Tuning an antibody Fv against the toxin YoeB

The target was YoeB, a toxin from Bacteroidota: MAKTIRWTTRSILDRTDIYKYWLNRNRSNAYSEKLEELFEKSAELISNYPHIGLQTNYRNVFSKVVKDYKIFYRVSSIEIQILRVWDTRQRPESMKLSR

The starting design was this antibody Fv: VH: EVQLVESGGGLVQPGGSLRLSCAASGFTFSDYFMNWVRQAPGKGLEWVGEILNKSDGYTTHYAESVKGRFTISRDDSKNSLYLQMNSLKTEDTAVYYCARDEPVIIRGGYTVFAFDPWGQGTTVTVSS VL: DIVMTQTPLSLSVTPGQPASISCKSSQSLQLFDEPDELNWVLQKPGQSPQRLIYEASNRHSGVPDRFSGSGSGTDFTLKISRVEAEDVGVYYCMQSLTLPTFGQGTKLEIK

The predicted pose of the binder on its target:
């Protein structure tokens, strides 16, 4: 029942940028490592429960909050594609979330 | 080899109900998302709705024009997709196609969809 | 809903000559850095629709290389380099970024 998780190149870059931001800000990798663990656990949860996130107006695209970030992902019959790890303080242009 | 065959079309009066079936063969039906698409006489194609697979909780989505009146369901043990149409209107007159959502993985790891195959269609006429 | 607008709605072509069909969407079909969610579908006379192009420019398996798709954002084009008799039918563009919507169709006939 669990779907394979595939992180896109852009979502991996998002995670890397977030890691670097907190490492530099805190002069420690502790929070960066905590966030990485939460992102991986969230992906595992999404793999088992693909519809746990809020549905967007984009076909089979959902978002799930993890701390100050949203994971945007697309659901297909064969996999979950993680599209972005997005700072919740930023508004994605043209993005509309369903309730 | 991969086939979809619709059935259950016919003539019905406005306000009536009709149930369409789509029989699948040649593939593992339970793995795939399924769709209904319709085509009014002399008109273009219009997406009606979709139903996801078991791992996605058989979630359904509908075009606004049919929401609340049409219900999509599936029986994976019978390799069958269904469309229950209630409160039918004359504008629902169309050929109804079922279509499989075939995921395609392209370069860069993106998953996209294409409708393949399509059935041959079944005709629904809503007329007094 | 995203409105898809095709031009022309009808096209008559001498065999062996090129054909070009335009499709415009009411908003961008690109989400983030993802490929454009634009498909082309052909419905031959008396037949069910069949797939031609996905992601604006990728041919489906079995589609001849005389078919090519191009464009991005809101403006897309399907080209047939040399039209053959078997190409007769109605061509639809379809977006799958949101709830799927189709263009009005372009009927291709042989002159």
């Amino acid at each position: 029942m669990a779907k394979t998780i595939r992180w896109t190149t852009r979502s991996i870059l998002d995670r890397t940028d977030i890691y670097k931001y907190w490492l530099n800000r805190n002069r420690s990798n502790a929070y960066s490592e905590k966030l990485e663990e939460l992102f991986e656990k969230s992906a595992e949860l999404i793999s088992n429960y693909p519809h746990i996130g809020l549905q967007t107006n984009y076909r089979n695209v959902f978002s799930k909050v993890v701390k100050d970030y949203k994971i945007f992902y697309r659901v297909s019959s064969i996999e979950i594609q993680i599209l972005r790890v997005w700072d919740t303080r930023q508004r994605p242009e043209s993005m509309k979330l369903s309730r | 080899e991969v086939q979809l065959v619709e059935s259950g079309g016919g003539l019905v009066q406005p306000g009536g109900s009709l149930r369409l079936s789509c029989a699948a063969s040649g593939f593992t039906f339970s793995d795939y998302f399924m769709n209904w698409v319709r085509q009014a006489p002399g008109k273009g194609l219009e997406w009606v709705g979709e139903i996801l697979n078991k791992s996605d909780g058989y979630t359904t989505h509908y075009a606004e024009s049919v929401k609340g009146r049409f219900t999509i369901s599936r029986d994976d043990s019978k390799n069958s997709l269904y469309l229950q149409m209630n409160s039918l209107k004359t504008e629902d007159t169309a050929v109804y196609y079922c279509a499989r959502d075939e995921p395609v993985i392209i370069r860069g790891g993106y998953t996209v969809f294409a409708f393949d195959p399509w059935g041959q269609g079944t005709t629904v006429t809503v007329s007094s | 809903d995203i409105v898809m607008t095709q031009t022309p709605l009808s096209l008559s072509v001498t065999p062996g000559q090129p054909a070009s069909i335009s499709c415009k969407s009411s908003q961008s079909l690109q989400l983030f850095d993802e490929p454009d969610e634009l498909n082309w579908v052909l419905q031959k006379p008396g037949q069910s629709p069949q797939r031609l192009i996905y992601e604006a420019s990728n041919r489906h398996s079995g589609v001849p290389d005389r078919f090519s798709g191009s464009g991005s954002g809101t403006d897309f084009t399907l080209k047939i380099s040399r039209v053959e008799a078997e190409d007769v039918g109605v061509y639809y563009c379809m977006q799958s970024l949101t709830l799927p919507t189709f263009g009005q169709g372009t009927k291709l006939e042989i002159k």

All structures and binding outcomes here were predicted by computer, and none was measured. Antibody residues carry H: or L: for the heavy or light chain, numbered sequentially along each, and unprefixed residues belong to the target.

In the starting model, target Arg59 formed salt bridges with H:Glu50 and H:Asp101 and hydrogen bonds with H:Asn35 and the L:Leu97 backbone. H:Phe33 lay against Ser76 and Ser77, CDR-H3 covered Ile78, and L:Phe32 rested on a patch including Phe72 and Leu83. Further salt bridges joined H:Asp56 to Lys3, L:Asp33 to Arg10 and L:Glu37 to Arg74.

1. With H:Asn53 to Gln, predicted binding was stronger. In CDR-H2, Asn had only grazed Lys3 and Ser77, whereas Gln lay against Ser77 and hydrogen-bonded to its backbone. The extra methylene probably brought the amide within reach. The change was kept.

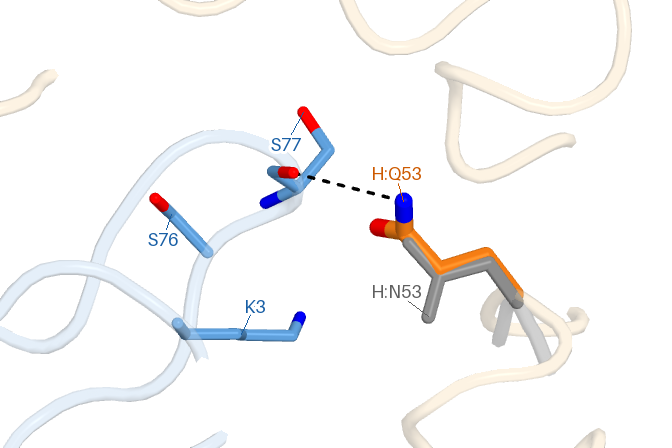
H:Asn53 to Gln near Lys3, Ser76 and Ser77, with the old side chain gray, the new one orange and target residues blue. Here and below, any dashes link polar atoms that lie close in one sampled model; the discussion ignores those that don't recur across predictions.

2. Combining H:Glu50 to Ile, H:Ser55 to Thr and H:Thr111 to Asn sharply decreased predicted affinity. The original residues had contacted Arg59, Met1, and Glu79 and Gln81, respectively. The mutant could not be placed reliably, so its contacts were unknown. Removing an acidic partner of Arg59 was a plausible cause, but was not tested alone.

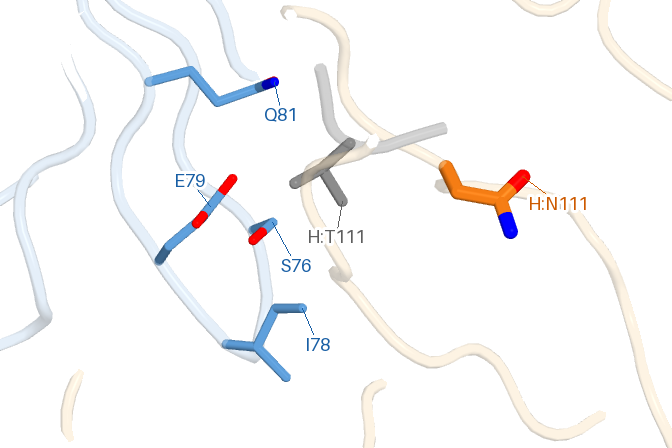
H:Thr111 to Asn, laid onto the earlier design's pose, near Ile78, Glu79 and Gln81.

3. L:Ser96 to Asp was predicted to be neutral. This CDR-L3 position went from brushing Arg59 to forming a salt bridge with it. The arginine already had two acidic partners, so another may not have repaid the cost of shedding water. Ser stayed.

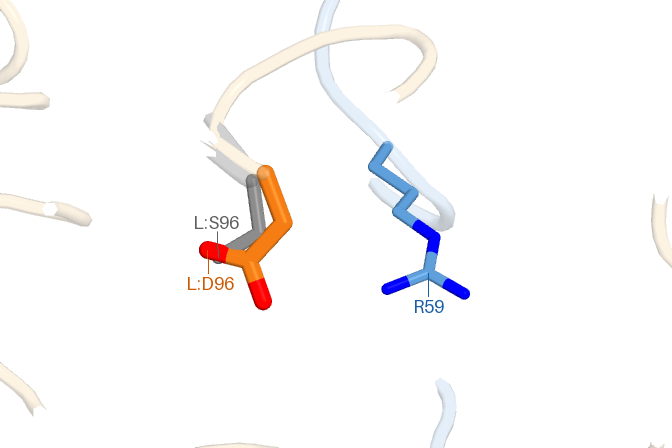
L:Ser96 to Asp beside Arg59.

4. H:Leu52 to Asn, H:Ser55 to Trp and H:Pro103 to Tyr together left predicted binding about the same. H:Asn52 gained a hydrogen bond to Asn60, H:Trp55 traded Met1 for Lys3, Pro50, Val75 and Ile80, and H:Tyr103 kept the Ile78 contact. However, H:Asp56 lost its salt bridge to Lys3, perhaps offsetting the gains. None was kept.

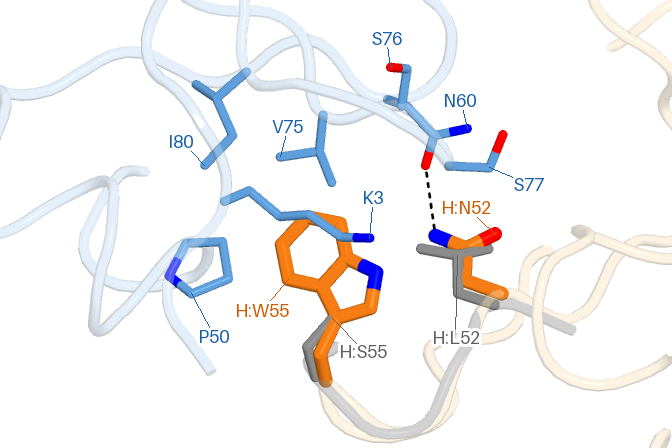
H:Ser55 to Trp and H:Leu52 to Asn among Lys3, Pro50, Asn60, Val75 and Ile80.

5. H:Asp101 to Glu, H:Val104 to Ile and L:Leu99 to Ser were jointly predicted to stabilize the complex. H:Glu101 preserved the Arg59 salt bridge, and H:Phe113 shifted from Ser76 to Arg59. The other two positions had no lasting target contact before or after. The longer acid may have suited Arg59 better, though its share could not be separated. All three were carried forward.

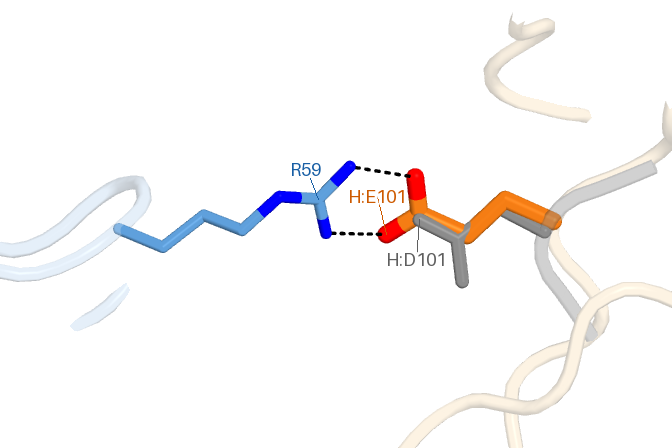
H:Asp101 to Glu beside Arg59.

6. With H:Asp56 to Tyr, H:Ile105 to Tyr and H:Phe113 to Arg, predicted binding was weaker than for the best design so far. H:Tyr56 made new contacts around Val75 and Ser76 but gave up the Lys3 salt bridge and His51 hydrogen bond. H:Tyr105 lost touch with Ile78, and H:Arg113 left Arg59 to sit near Arg74. Both lost pairings and repulsion between arginines may have contributed.

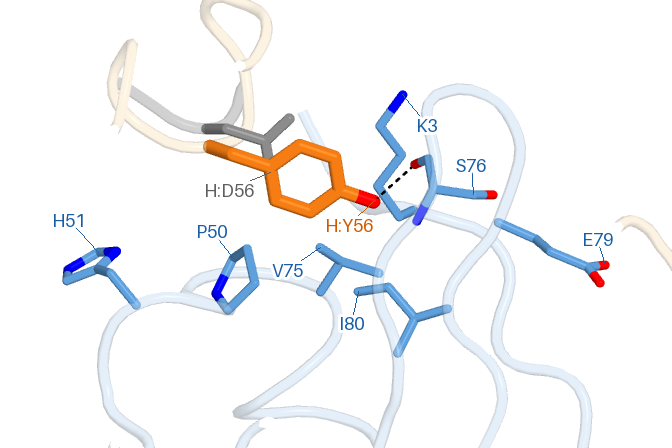
H:Asp56 to Tyr near Lys3, Pro50, His51, Val75 and Ser76.

7. The mutant carrying H:Phe33 to Met, L:Gln30 to Ile and L:Asp33 to Arg had far weaker predicted binding. No trustworthy pose emerged. It lacked the ring that had covered Ser76 and Ser77 and reversed the charge facing Arg10, either of which could have hurt. L:Gln30 had made no steady contact.

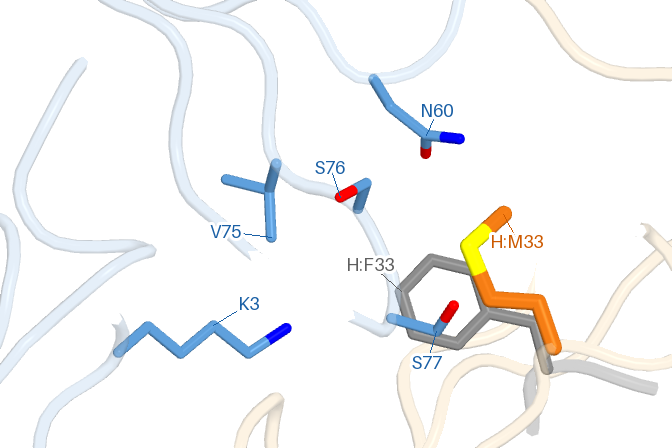
H:Phe33 to Met with Val75, Ser76 and Ser77.

8. H:Gly108 to Val, H:Tyr110 to Asp and L:Leu31 to Gln were predicted to be deleterious as a set. H:Tyr110 had rested on Gln81, while Asp only skimmed it and the like-charged Glu79. L:Gln31 still met Tyr58, but neighboring L:Phe32 lost Phe72. H:Val108, like Gly, made no steady contact. Reduced aromatic packing was one possible cause.

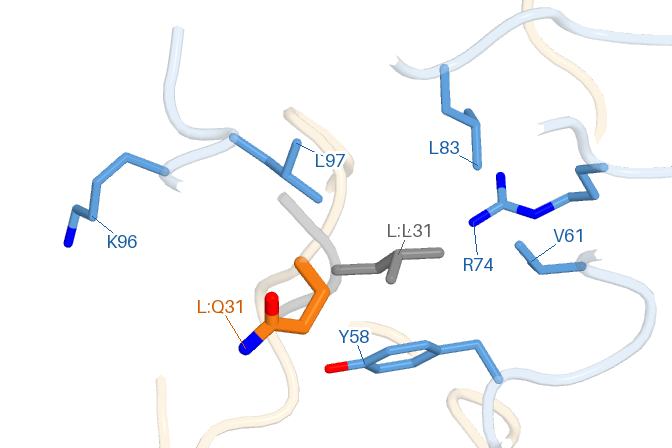
L:Leu31 to Gln near Tyr58, Val61 and Leu83.

9. Predicted affinity hardly moved with the set H:Tyr32 to Met, H:Asn35 to Tyr and H:Tyr110 to His. H:Met32 lost only a faint Ser77 contact, and H:Tyr35 still hydrogen-bonded to Arg59. H:His110 left Gln81 and just reached Arg6, suggesting that the tyrosine's packing was dispensable here. The set was dropped.

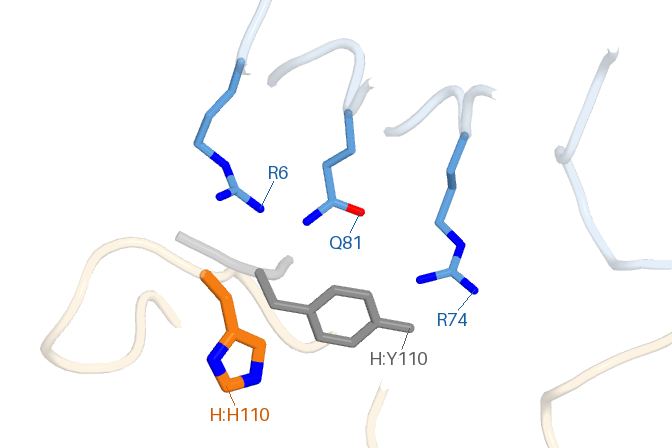
H:Tyr110 to His near Arg6, Arg74 and Gln81.

10. H:Gly109 to Tyr was predicted to be neutral and was not kept. The ring lay against Arg6, replacing glycine's backbone hydrogen bonds to Arg6 and Gln81. H:Tyr110 gained contacts while H:Thr111 lost some, so the loop apparently made an even trade.

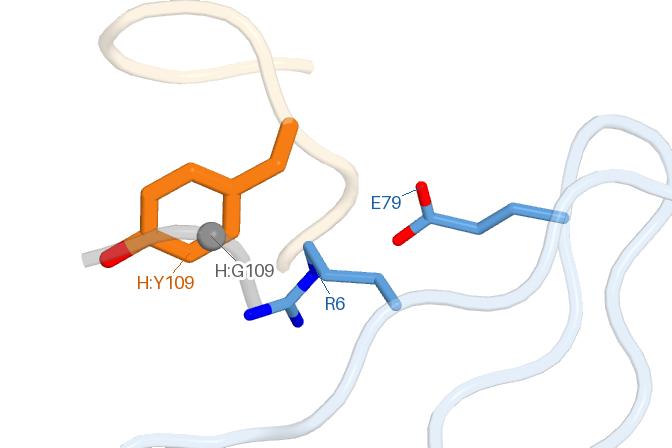
H:Gly109 to Tyr near Arg6 and Glu79, with the old binder laid onto the new pose.

11. H:Ile106 to Val left predicted binding essentially unchanged. Neither side chain steadily touched the target from this CDR-H3 position, which probably explained why one carbon mattered so little. Ile stayed.

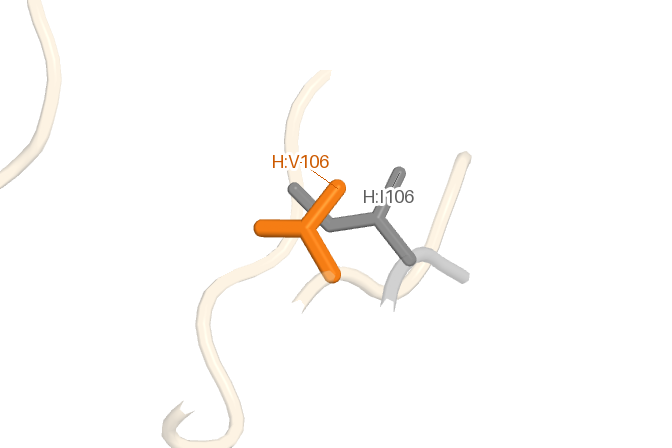
H:Ile106 to Val, with no target residue close enough to draw.

12. With H:Ala114 to Val, L:Asp33 to Gly and L:Ser96 to Trp, predicted affinity increased. Trp packed against Arg59, which Ser had scarcely reached, and H:Glu50 gained a hydrogen bond to Asn60. L:Gly33 gave up the Arg10 salt bridge, while H:Val114, like Ala, had no steady contact. An indole face suits arginine's flat cation and may have offered what Asp at this position had not, though Trp was never tested alone. This became the best design so far.

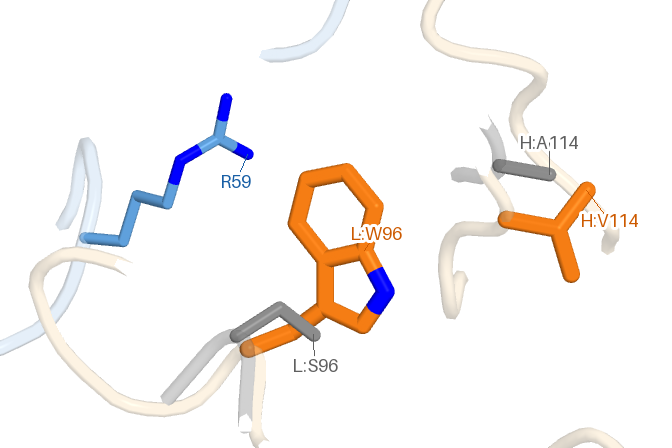
L:Ser96 to Trp and H:Ala114 to Val with Arg59.

13. L:Leu97 to Pro made no real difference to predicted binding. Pro retained both the Tyr58 contact and the backbone hydrogen bond to Arg59, so either nonpolar residue seemed adequate. Leu stayed.

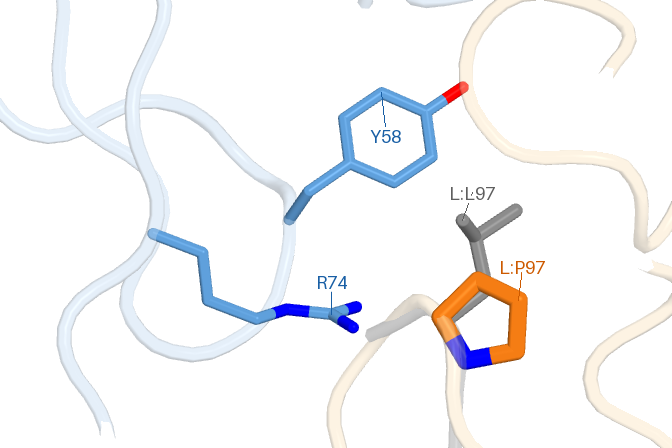
L:Leu97 to Pro near Tyr58 and Arg74.

14. L:Pro100 to Ser was predicted to be neutral. Packing against Arg59 gave way to a hydrogen bond, and the L:Ser99 backbone added another. These apparently only compensated for the lost packing, and Pro stayed.

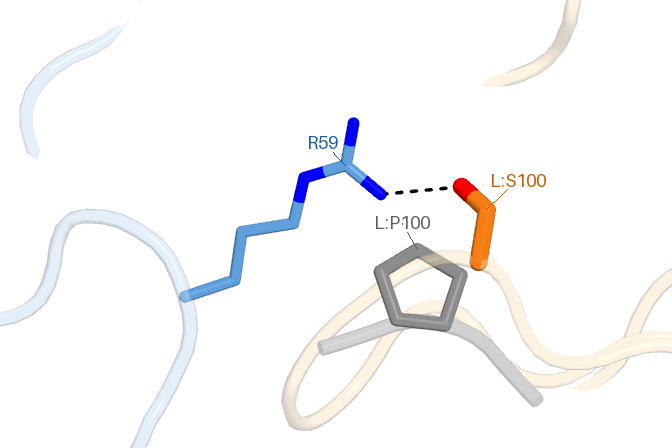
L:Pro100 to Ser beside Arg59.

15. H:Gln53 to Asn, H:Glu101 to Asp and L:Trp96 to Ser, all returns to starting residues, were predicted to destabilize the complex greatly. H:Asn53 lost the hydrogen bonds to Lys3 and Ser77, and L:Ser96 lost the packing on Arg59, although H:Asp101 kept its salt bridge. This supported the value of the three larger residues as a group, and they stayed.

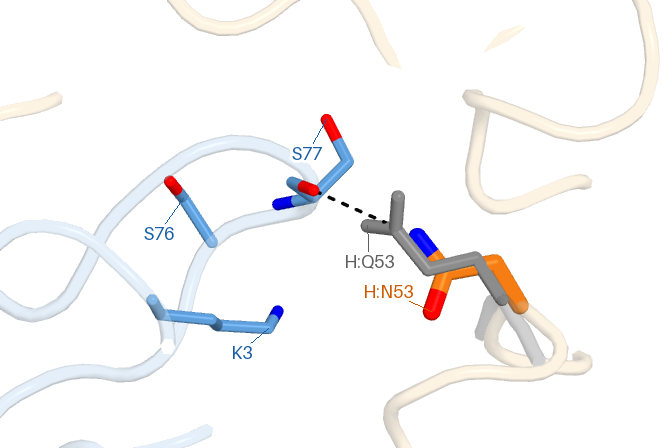
H:Gln53 to Asn near Lys3, Ser76 and Ser77.

The best design overall was mutant 12, with a confidently modelled interface and far stronger predicted binding than the start. It carried H:Gln53, H:Glu101, H:Ile104, H:Val114, L:Gly33, L:Trp96 and L:Ser99: VH: EVQLVESGGGLVQPGGSLRLSCAASGFTFSDYFMNWVRQAPGKGLEWVGEILQKSDGYTTHYAESVKGRFTISRDDSKNSLYLQMNSLKTEDTAVYYCAREEPIIIRGGYTVFVFDPWGQGTTVTVSS VL: DIVMTQTPLSLSVTPGQPASISCKSSQSLQLFGEPDELNWVLQKPGQSPQRLIYEASNRHSGVPDRFSGSGSGTDFTLKISRVEAEDVGVYYCMQWLTSPTFGQGTKLEIK

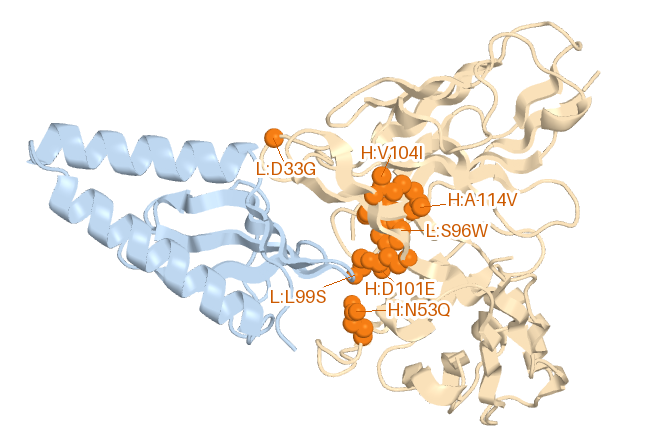
The final complex, with the target pale blue, the binder pale orange and side chains differing from the start as orange spheres.

Overall, the predictions favored enclosing Arg59 with acids at H:Glu50 and H:Glu101 and an aromatic face at L:Trp96. They also favored an amide long enough to reach Ser77, and H:Gln53 was the only gain isolated by a single change. The best model kept acids facing Lys3 and Arg74 (H:Asp56 and L:Glu37), plus nonpolar cover from H:Phe33 on Val75 through Ser77, H:Ile105 on Ile78 and L:Phe32 on Phe72 and Leu83.

The predictions disfavored sets that removed the acid at H:Glu50 or H:Asp56, or put arginine opposite Arg10 or Arg74. Extra contacts alone often brought no predicted gain, especially when they displaced existing ones.